# Tuning a nanobody against a bacterial DUF3368 domain-containing protein

Target, the DUF3368 domain-containing protein: MTDKGIVVNTSPWIALSICGQIPLLEKLYTDVCVPLHVKEEIMAGGRKSFGVYELETCEWVRIEKVHDIEKIKLLYELEQGEAEVIILAKEKGIQHVLIDEKIARLQAKVLGLKVIGTLGVLLMAKKKGLLNSIKPAIAKILGNGIWIRDEIVVGILQDAGEE

Starting nanobody, numbered sequentially along the chain: QVQLQESGGGLEQAGDSLRLSCAASGLPFDIYAMGWFRQAPGKEREFVAYINWDGDDTYYTNSVKGRFTISRDNAKNTVYLQMNSLKPEDTAVYYCARVQGGGPRGSEGNYAYWGQGTQVTVSS

Here is the predicted structure of the unmutated complex.
Amino acid sequence: MTDKGIVVNTSPWIALSICGQIPLLEKLYTDVCVPLHVKEEIMAGGRKSFGVYELETCEWVRIEKVHDIEKIKLLYELEQGEAEVIILAKEKGIQHVLIDEKIARLQAKVLGLKVIGTLGVLLMAKKKGLLNSIKPAIAKILGNGIWIRDEIVVGILQDAGEE
Amino acid sequence: QVQLQESGGGLEQAGDSLRLSCAASGLPFDIYAMGWFRQAPGKEREFVAYINWDGDDTYYTNSVKGRFTISRDNAKNTVYLQMNSLKPEDTAVYYCARVQGGGPRGSEGNYAYWGQGTQVTVSS
Repeated sequence: MTDKGIVVNTSPWIALSICGQIPLLEKLYTDVCVPLHVKEEIMAGGRKSFGVYELETCEWVRIEKVHDIEKIKLLYELEQGEAEVIILAKEKGIQHVLIDEKIARLQAKVLGLKVIGTLGVLLMAKKKGLLNSIKPAIAKILGNGIWIRDEIVVGILQDAGEE
Repeated sequence: QVQLQESGGGLEQAGDSLRLSCAASGLPFDIYAMGWFRQAPGKEREFVAYINWDGDDTYYTNSVKGRFTISRDNAKNTVYLQMNSLKPEDTAVYYCARVQGGGPRGSEGNYAYWGQGTQVTVSS
């Protein structure tokens, strides 16, 4: 998989920061993009908030502005950050998006994008030998205020062979 | 289904000690933080103590700091509240709860799945 790109939304960036796994994105993808609005959402939490330090220091992350504002308006059911992730992916010819929110994931799939979530990144990293276990990362995410439905947690742990 | 069952409540004298237990079922347990709350008659339920998934981060309401200790045993799927130097104002029904996320450690809205409660009564 040469030239594998991904466009990343706010909540997965924060979740990966909470569990200390932002670097997995560079290991799994050759082109990591964050829309300008998503950067603004992350930075709005302030200097000590999760995700801010990584966003300021990771040189391999591209911050990109969405040009097709009218297409963003057509995705009126989505938050602006989610809409920008989807539209930026289409503008740049990037096939993957990292989105955790259910409606945004569905809309991305309808538009022909490949969708992965935070826990999917952890699972893929384990299957590629980049992590020995996903349980500690999930525990950190849950312990720092991120809610994940129990069925999703159980399912991902089963897929990982960790319960 | 996640189920929580408190035990160990009872009638104590001021200055005594009591240990509460909360047995959890409905895996997984060892990746979730847990908390204790209490509700005195005629009052709203209030936060008592928090413990993270592996036990290395704890947080207490001010009125119990230095007297109460929260702990957990992940092999037994159980969280504990050791209550020392009991005072009459500690009289309440004590509830354990699993952290759901989305709020501060001391906020009731941060918790889901509540036990039935266990009564602690402390006489003068």

All structures here are computer models, and all effects on binding are predicted from them, not measured.

## 1. Positions 99 and 101

For the mutant with V to A at position 99 and G to T at position 101, predicted binding improves. In the binder's CDR3 loop, position 99 makes no lasting target contact before or after. G101 brushes target G145, whereas T101 brushes target L142, and binder W53 gains packing against target P136. Threonine may steady the loop by restricting its backbone, but neither replacement is tested alone. This mutant becomes the parent sequence.

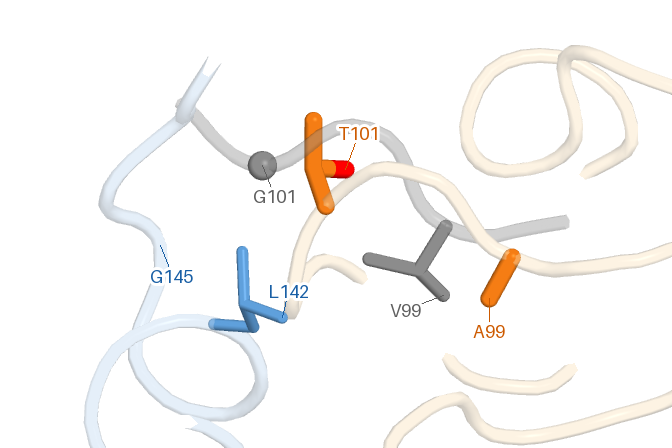
G to T at position 101 and V to A at position 99, with old side chains gray, new ones orange, and target L142 and G145 blue. The close-ups each come from a single predicted structure, whose polar contacts are dashed; only those that persist from model to model count as bonds in the text.

## 2. Positions 31, 98 and 113

Benchmarked against the parent sequence, the mutant with I to V at position 31, R to Y at position 98 and Y to H at position 113 ranks far lower for predicted binding. Binder I31 originally rests against target K135, I138, A139 and L142, while R98 forms a salt bridge and Y113 a hydrogen bond with target D150. The mutant cannot be placed reliably, perhaps because valine fills less space and tyrosine lacks arginine's charge. The parent sequence stays.

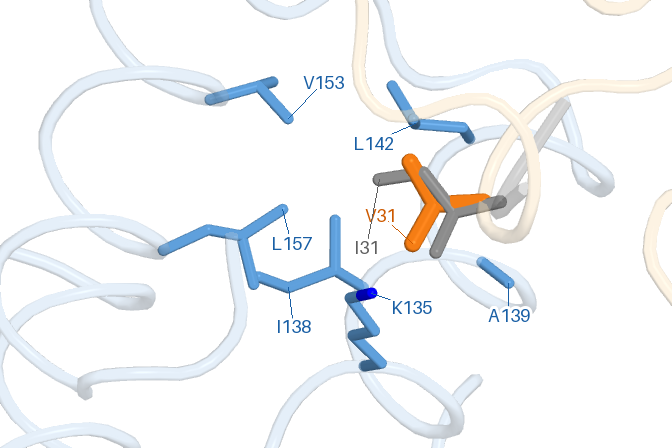
I to V at position 31, with target K135, I138, A139 and L142.

## 3. Positions 98 and 102

With R to I at position 98 and G to S at position 102 in place, modelled binding is much weaker than for the parent sequence. Isoleucine cannot reproduce the salt bridge to target D150, and serine adds a side chain where glycine skims target L142, G143 and G145. Either could matter, but no dependable bound structure emerges to tell. Neither replacement is kept.

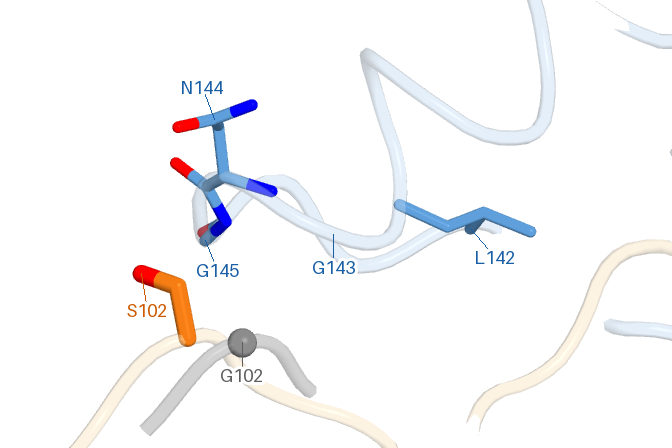
G to S at position 102, with target L142, G143, N144 and G145.

## 4. Positions 31, 53 and 113

Changing I to L at position 31, W to Y at position 53 and Y to N at position 113 is predicted to be detrimental relative to the parent sequence. L31 retains all of isoleucine's partners. Y53 keeps target A139 but gives up P136, and N113 loses the hydrogen bond to target D150. The shorter reach of these two side chains plausibly explains the decline, and the mutant is dropped.

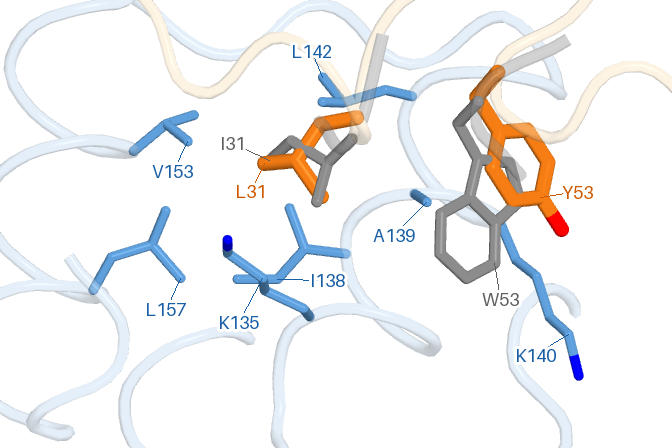
I to L at position 31 and W to Y at position 53, with target K135, I138, A139 and L142.

## 5. Positions 31, 102 and 113

As a result of I to Y at position 31, G to R at position 102 and Y to W at position 113, much predicted affinity is lost. Each replacement adds bulk: position 31 lies against the target helix bearing A139, position 102 beside target G143, and position 113 at target D150. Crowding is a reasonable guess, although the mutant's placement is uncertain. The parent sequence stands.

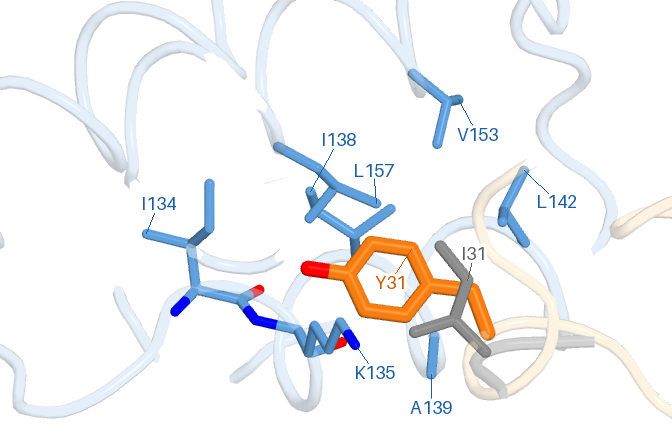
I to Y at position 31, overlaid on the parent's pose, with target K135, I138, A139 and L142.

## 6. Positions 31, 32 and 113

Changing I to T at position 31, Y to N at position 32 and Y to L at position 113 leaves a far weaker predicted binder. In the parent sequence, I31 and Y32 both lean on target L142, and both tyrosines hydrogen-bond to target D150. The mutant finds no convincing fit. Small polar residues probably cover L142 poorly, and a leucine side chain cannot hydrogen-bond. All three replacements are discarded.

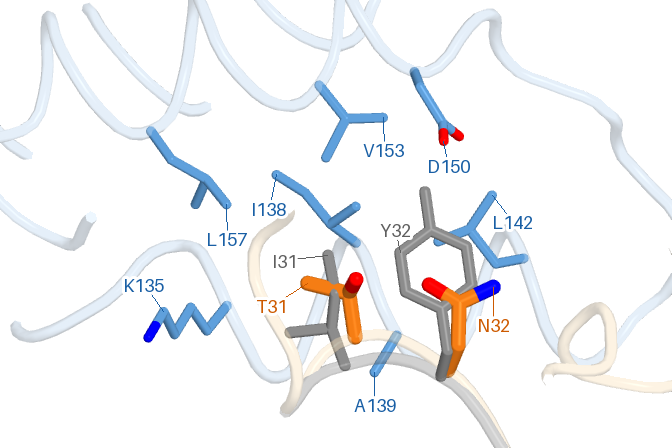
I to T at position 31 and Y to N at position 32, overlaid on the parent's pose, with target A139, L142 and D150.

## 7. Positions 103, 106 and 107

For the mutant with G to L at position 103, G to D at position 106 and S to D at position 107, computed binding improves greatly. L103 packs against target N144, where glycine had no stable contact. Nearby, binder Q100 gains a hydrogen bond to target W147, and T101 settles against target G145 and W147.

Positions 106 and 107 have no persistent target contact before or after, so any contribution is presumably indirect, through loop shape or charge. The loop appears better seated, though the credit cannot be divided among the replacements. This mutant becomes the parent sequence.

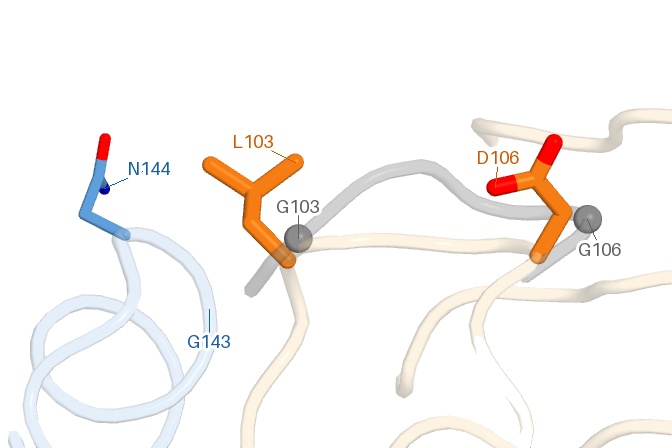
G to L at position 103 and G to D at position 106, with target G143 and N144.

## 8. Positions 31 and 53

Compared with the new parent sequence, the mutant with I to L at position 31 and W to R at position 53 ranks much lower for predicted binding. L31 still meets target K135, A139 and L142, and R53 still meets A139, but binder D30 stops packing against K135. These modest changes do not fully explain so large a drop. Arginine's positive charge may be unwelcome near target K135 and K140. The mutant is set aside.

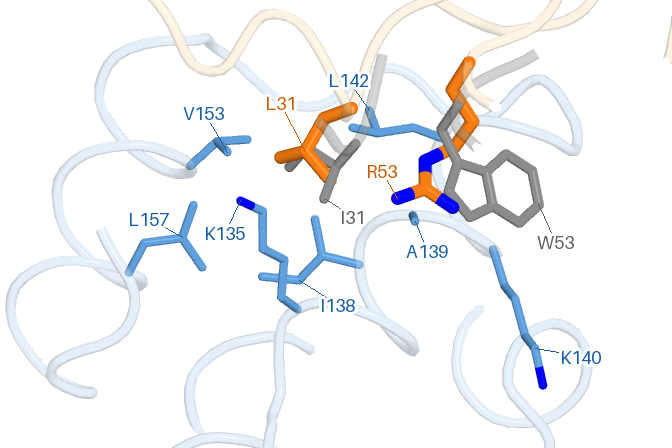
I to L at position 31 and W to R at position 53, with target K135, A139, K140 and L142.

## 9. Positions 30 and 32

With D to E at position 30 and Y to D at position 32, binding is expected to be far weaker than for the parent sequence. Glutamate preserves the charge that pairs D30 with target K135, though on a longer arm. Aspartate at position 32 removes the ring covering target L142 and could repel target D150. That makes it the likelier culprit, but no trustworthy pose supports the inference. Neither replacement carries forward.

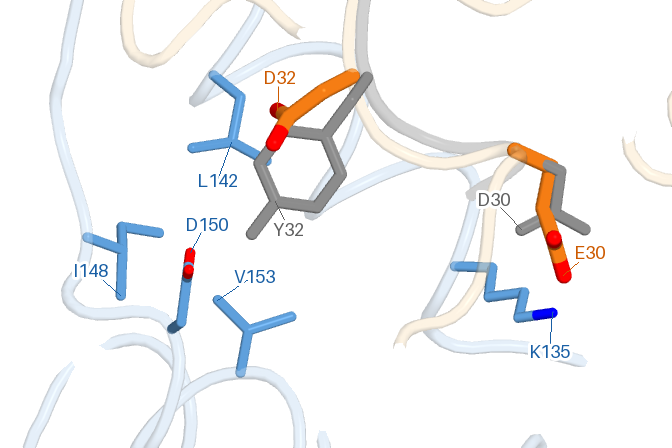
Y to D at position 32 and D to E at position 30, overlaid on the parent's pose, with target K135, L142 and D150.

## 10. Positions 100 and 102

Changing Q to I at position 100 and G to E at position 102 is predicted to be highly detrimental. In the parent sequence, Q100 both packs against and hydrogen-bonds to target W147, while G102 makes a backbone-to-backbone hydrogen bond with target L142. Isoleucine lacks glutamine's polar amide, and glutamate may obstruct the close backbone approach. The mutant's bound arrangement is unresolved, and the parent sequence remains.

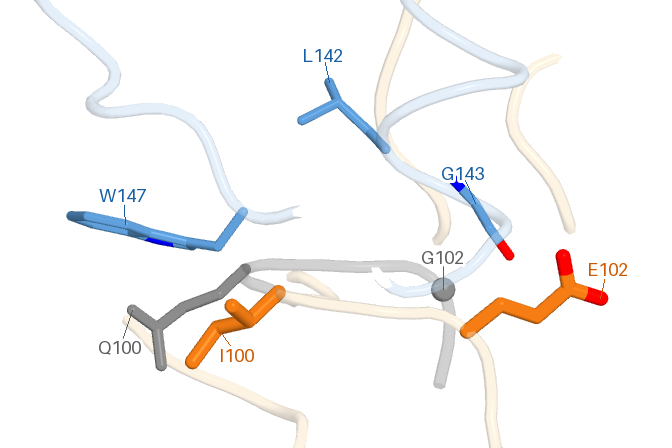
G to E at position 102 and Q to I at position 100, with target L142, G143 and W147.

## 11. Positions 101 and 103

As a result of T to L at position 101 and L to D at position 103, computed affinity falls sharply. T101 lies against target G145, I146 and W147, but L101 keeps only W147. D103 merely grazes target G143 instead of packing against N144, and binder Q100 loses its hydrogen bond to W147. Together the replacements seem to unseat the loop, and both are rejected.

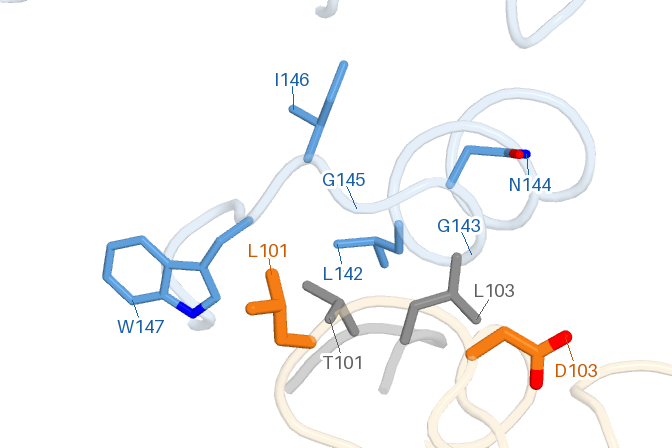
T to L at position 101 and L to D at position 103, with target L142 through W147.

## 12. Positions 53 and 101

Changing W to F at position 53 and T to N at position 101 leaves a much weaker predicted binder. F53 maintains the contact with target A139. N101 holds target G145 but loses I146 and W147, and the hydrogen bond from binder Q100 disappears again. This suggests that threonine's compact, branched shape suits the site, although the smaller ring at position 53 may also cost something. The parent sequence is retained.

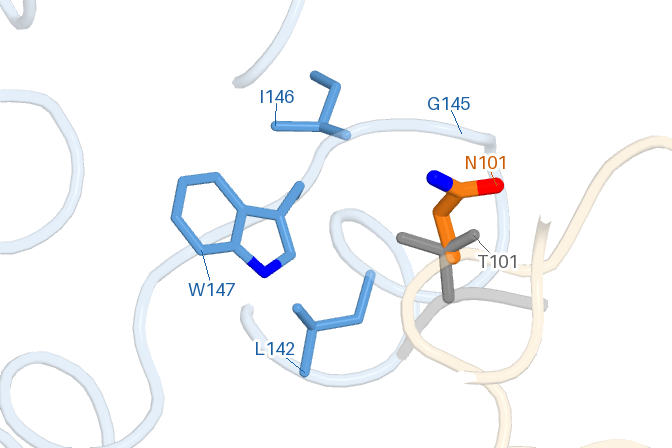
T to N at position 101, with target L142, G145, I146 and W147.

## 13. Positions 32, 98 and 103

Set against the parent sequence, the mutant with Y to I at position 32, R to Q at position 98 and L to I at position 103 ranks far lower for modelled binding. Positions 32 and 98 both disengage, removing a hydrogen bond and the salt bridge to target D150, and neither I32 nor I31 packs against target L142. I103 keeps target N144 and adds G145, while binder L27 now meets D150. This new packing apparently cannot make up for the losses, and the mutant is not kept.

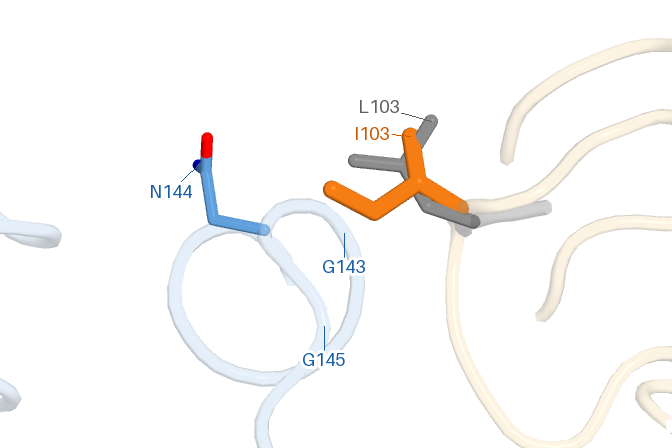
L to I at position 103, with target G143, N144 and G145.

## 14. Positions 30, 101 and 102

With D to K at position 30, T to W at position 101 and G to F at position 102 in place, predicted binding is far weaker than for the parent sequence. Lysine puts a like charge where D30 pairs with target K135. The two large rings probably crowd a loop that runs close along target L142 to W147. With no reliable model of the complex, these causes cannot be separated. The parent sequence is unchanged.

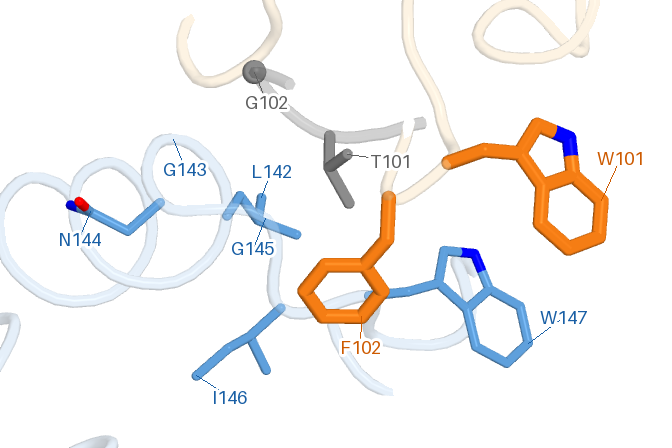
T to W at position 101 and G to F at position 102, overlaid on the parent's pose, with target L142 through W147.

## 15. Positions 31 and 98

Changing I to T at position 31 and R to Q at position 98 is expected to harm binding severely. Threonine offers less nonpolar surface to target K135, A139 and L142, and neutral glutamine cannot form a salt bridge with target D150. Both explanations are tentative because the mutant has no well-defined position on the target. The parent sequence stays.

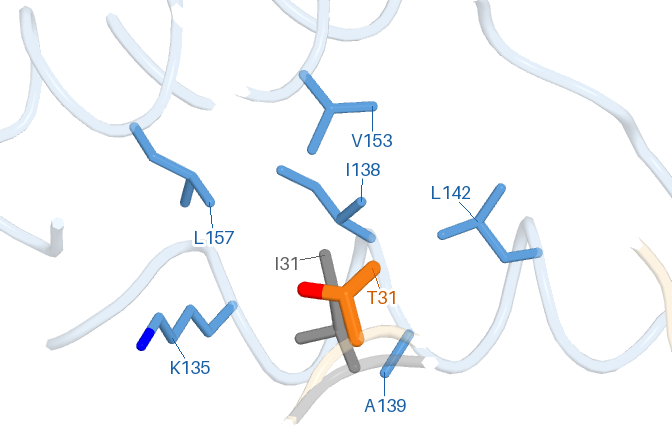
I to T at position 31, overlaid on the parent's pose, with target K135, I138, A139 and L142.

## What this target wants from a binder

The best design overall is mutant 7: QVQLQESGGGLEQAGDSLRLSCAASGLPFDIYAMGWFRQAPGKEREFVAYINWDGDDTYYTNSVKGRFTISRDNAKNTVYLQMNSLKPEDTAVYYCARAQTGLPRDDEGNYAYWGQGTQVTVSS

It carries A99 and T101 from mutant 1, plus L103, D106 and D107. Its interface is modelled with confidence, and its predicted binding is far better than the starting nanobody's.

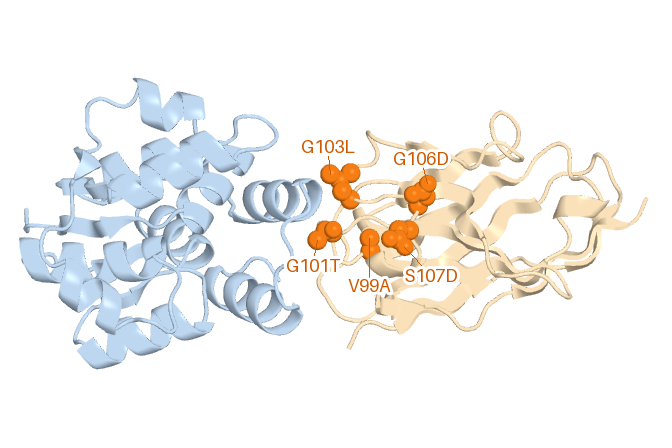
The final complex, with the target pale blue, the binder pale orange and side chains that differ from the start as orange spheres.

The predictions favor complementary charge at two sites: binder D30 opposite target K135, and binder R98 opposite target D150, supported by hydrogen bonds from Y32 and Y113. On the target's helices they favor nonpolar packing, with binder I31 and Y32 on L142, I31 and W53 on A139, and P28 on L157.

Along target L142 to W147, they favor a closely fitted CDR3. Polar Q100 bonds to W147, compact T101 rests on G145 through W147, G102 lets the backbone reach L142, and aliphatic L103 covers N144.

They disfavor combinations that remove the partners of target D150, alter I31 or W53, enlarge positions 101 or 102, or bring like charges together. Because every mutant changes several residues at once, each preference at a single position remains an inference.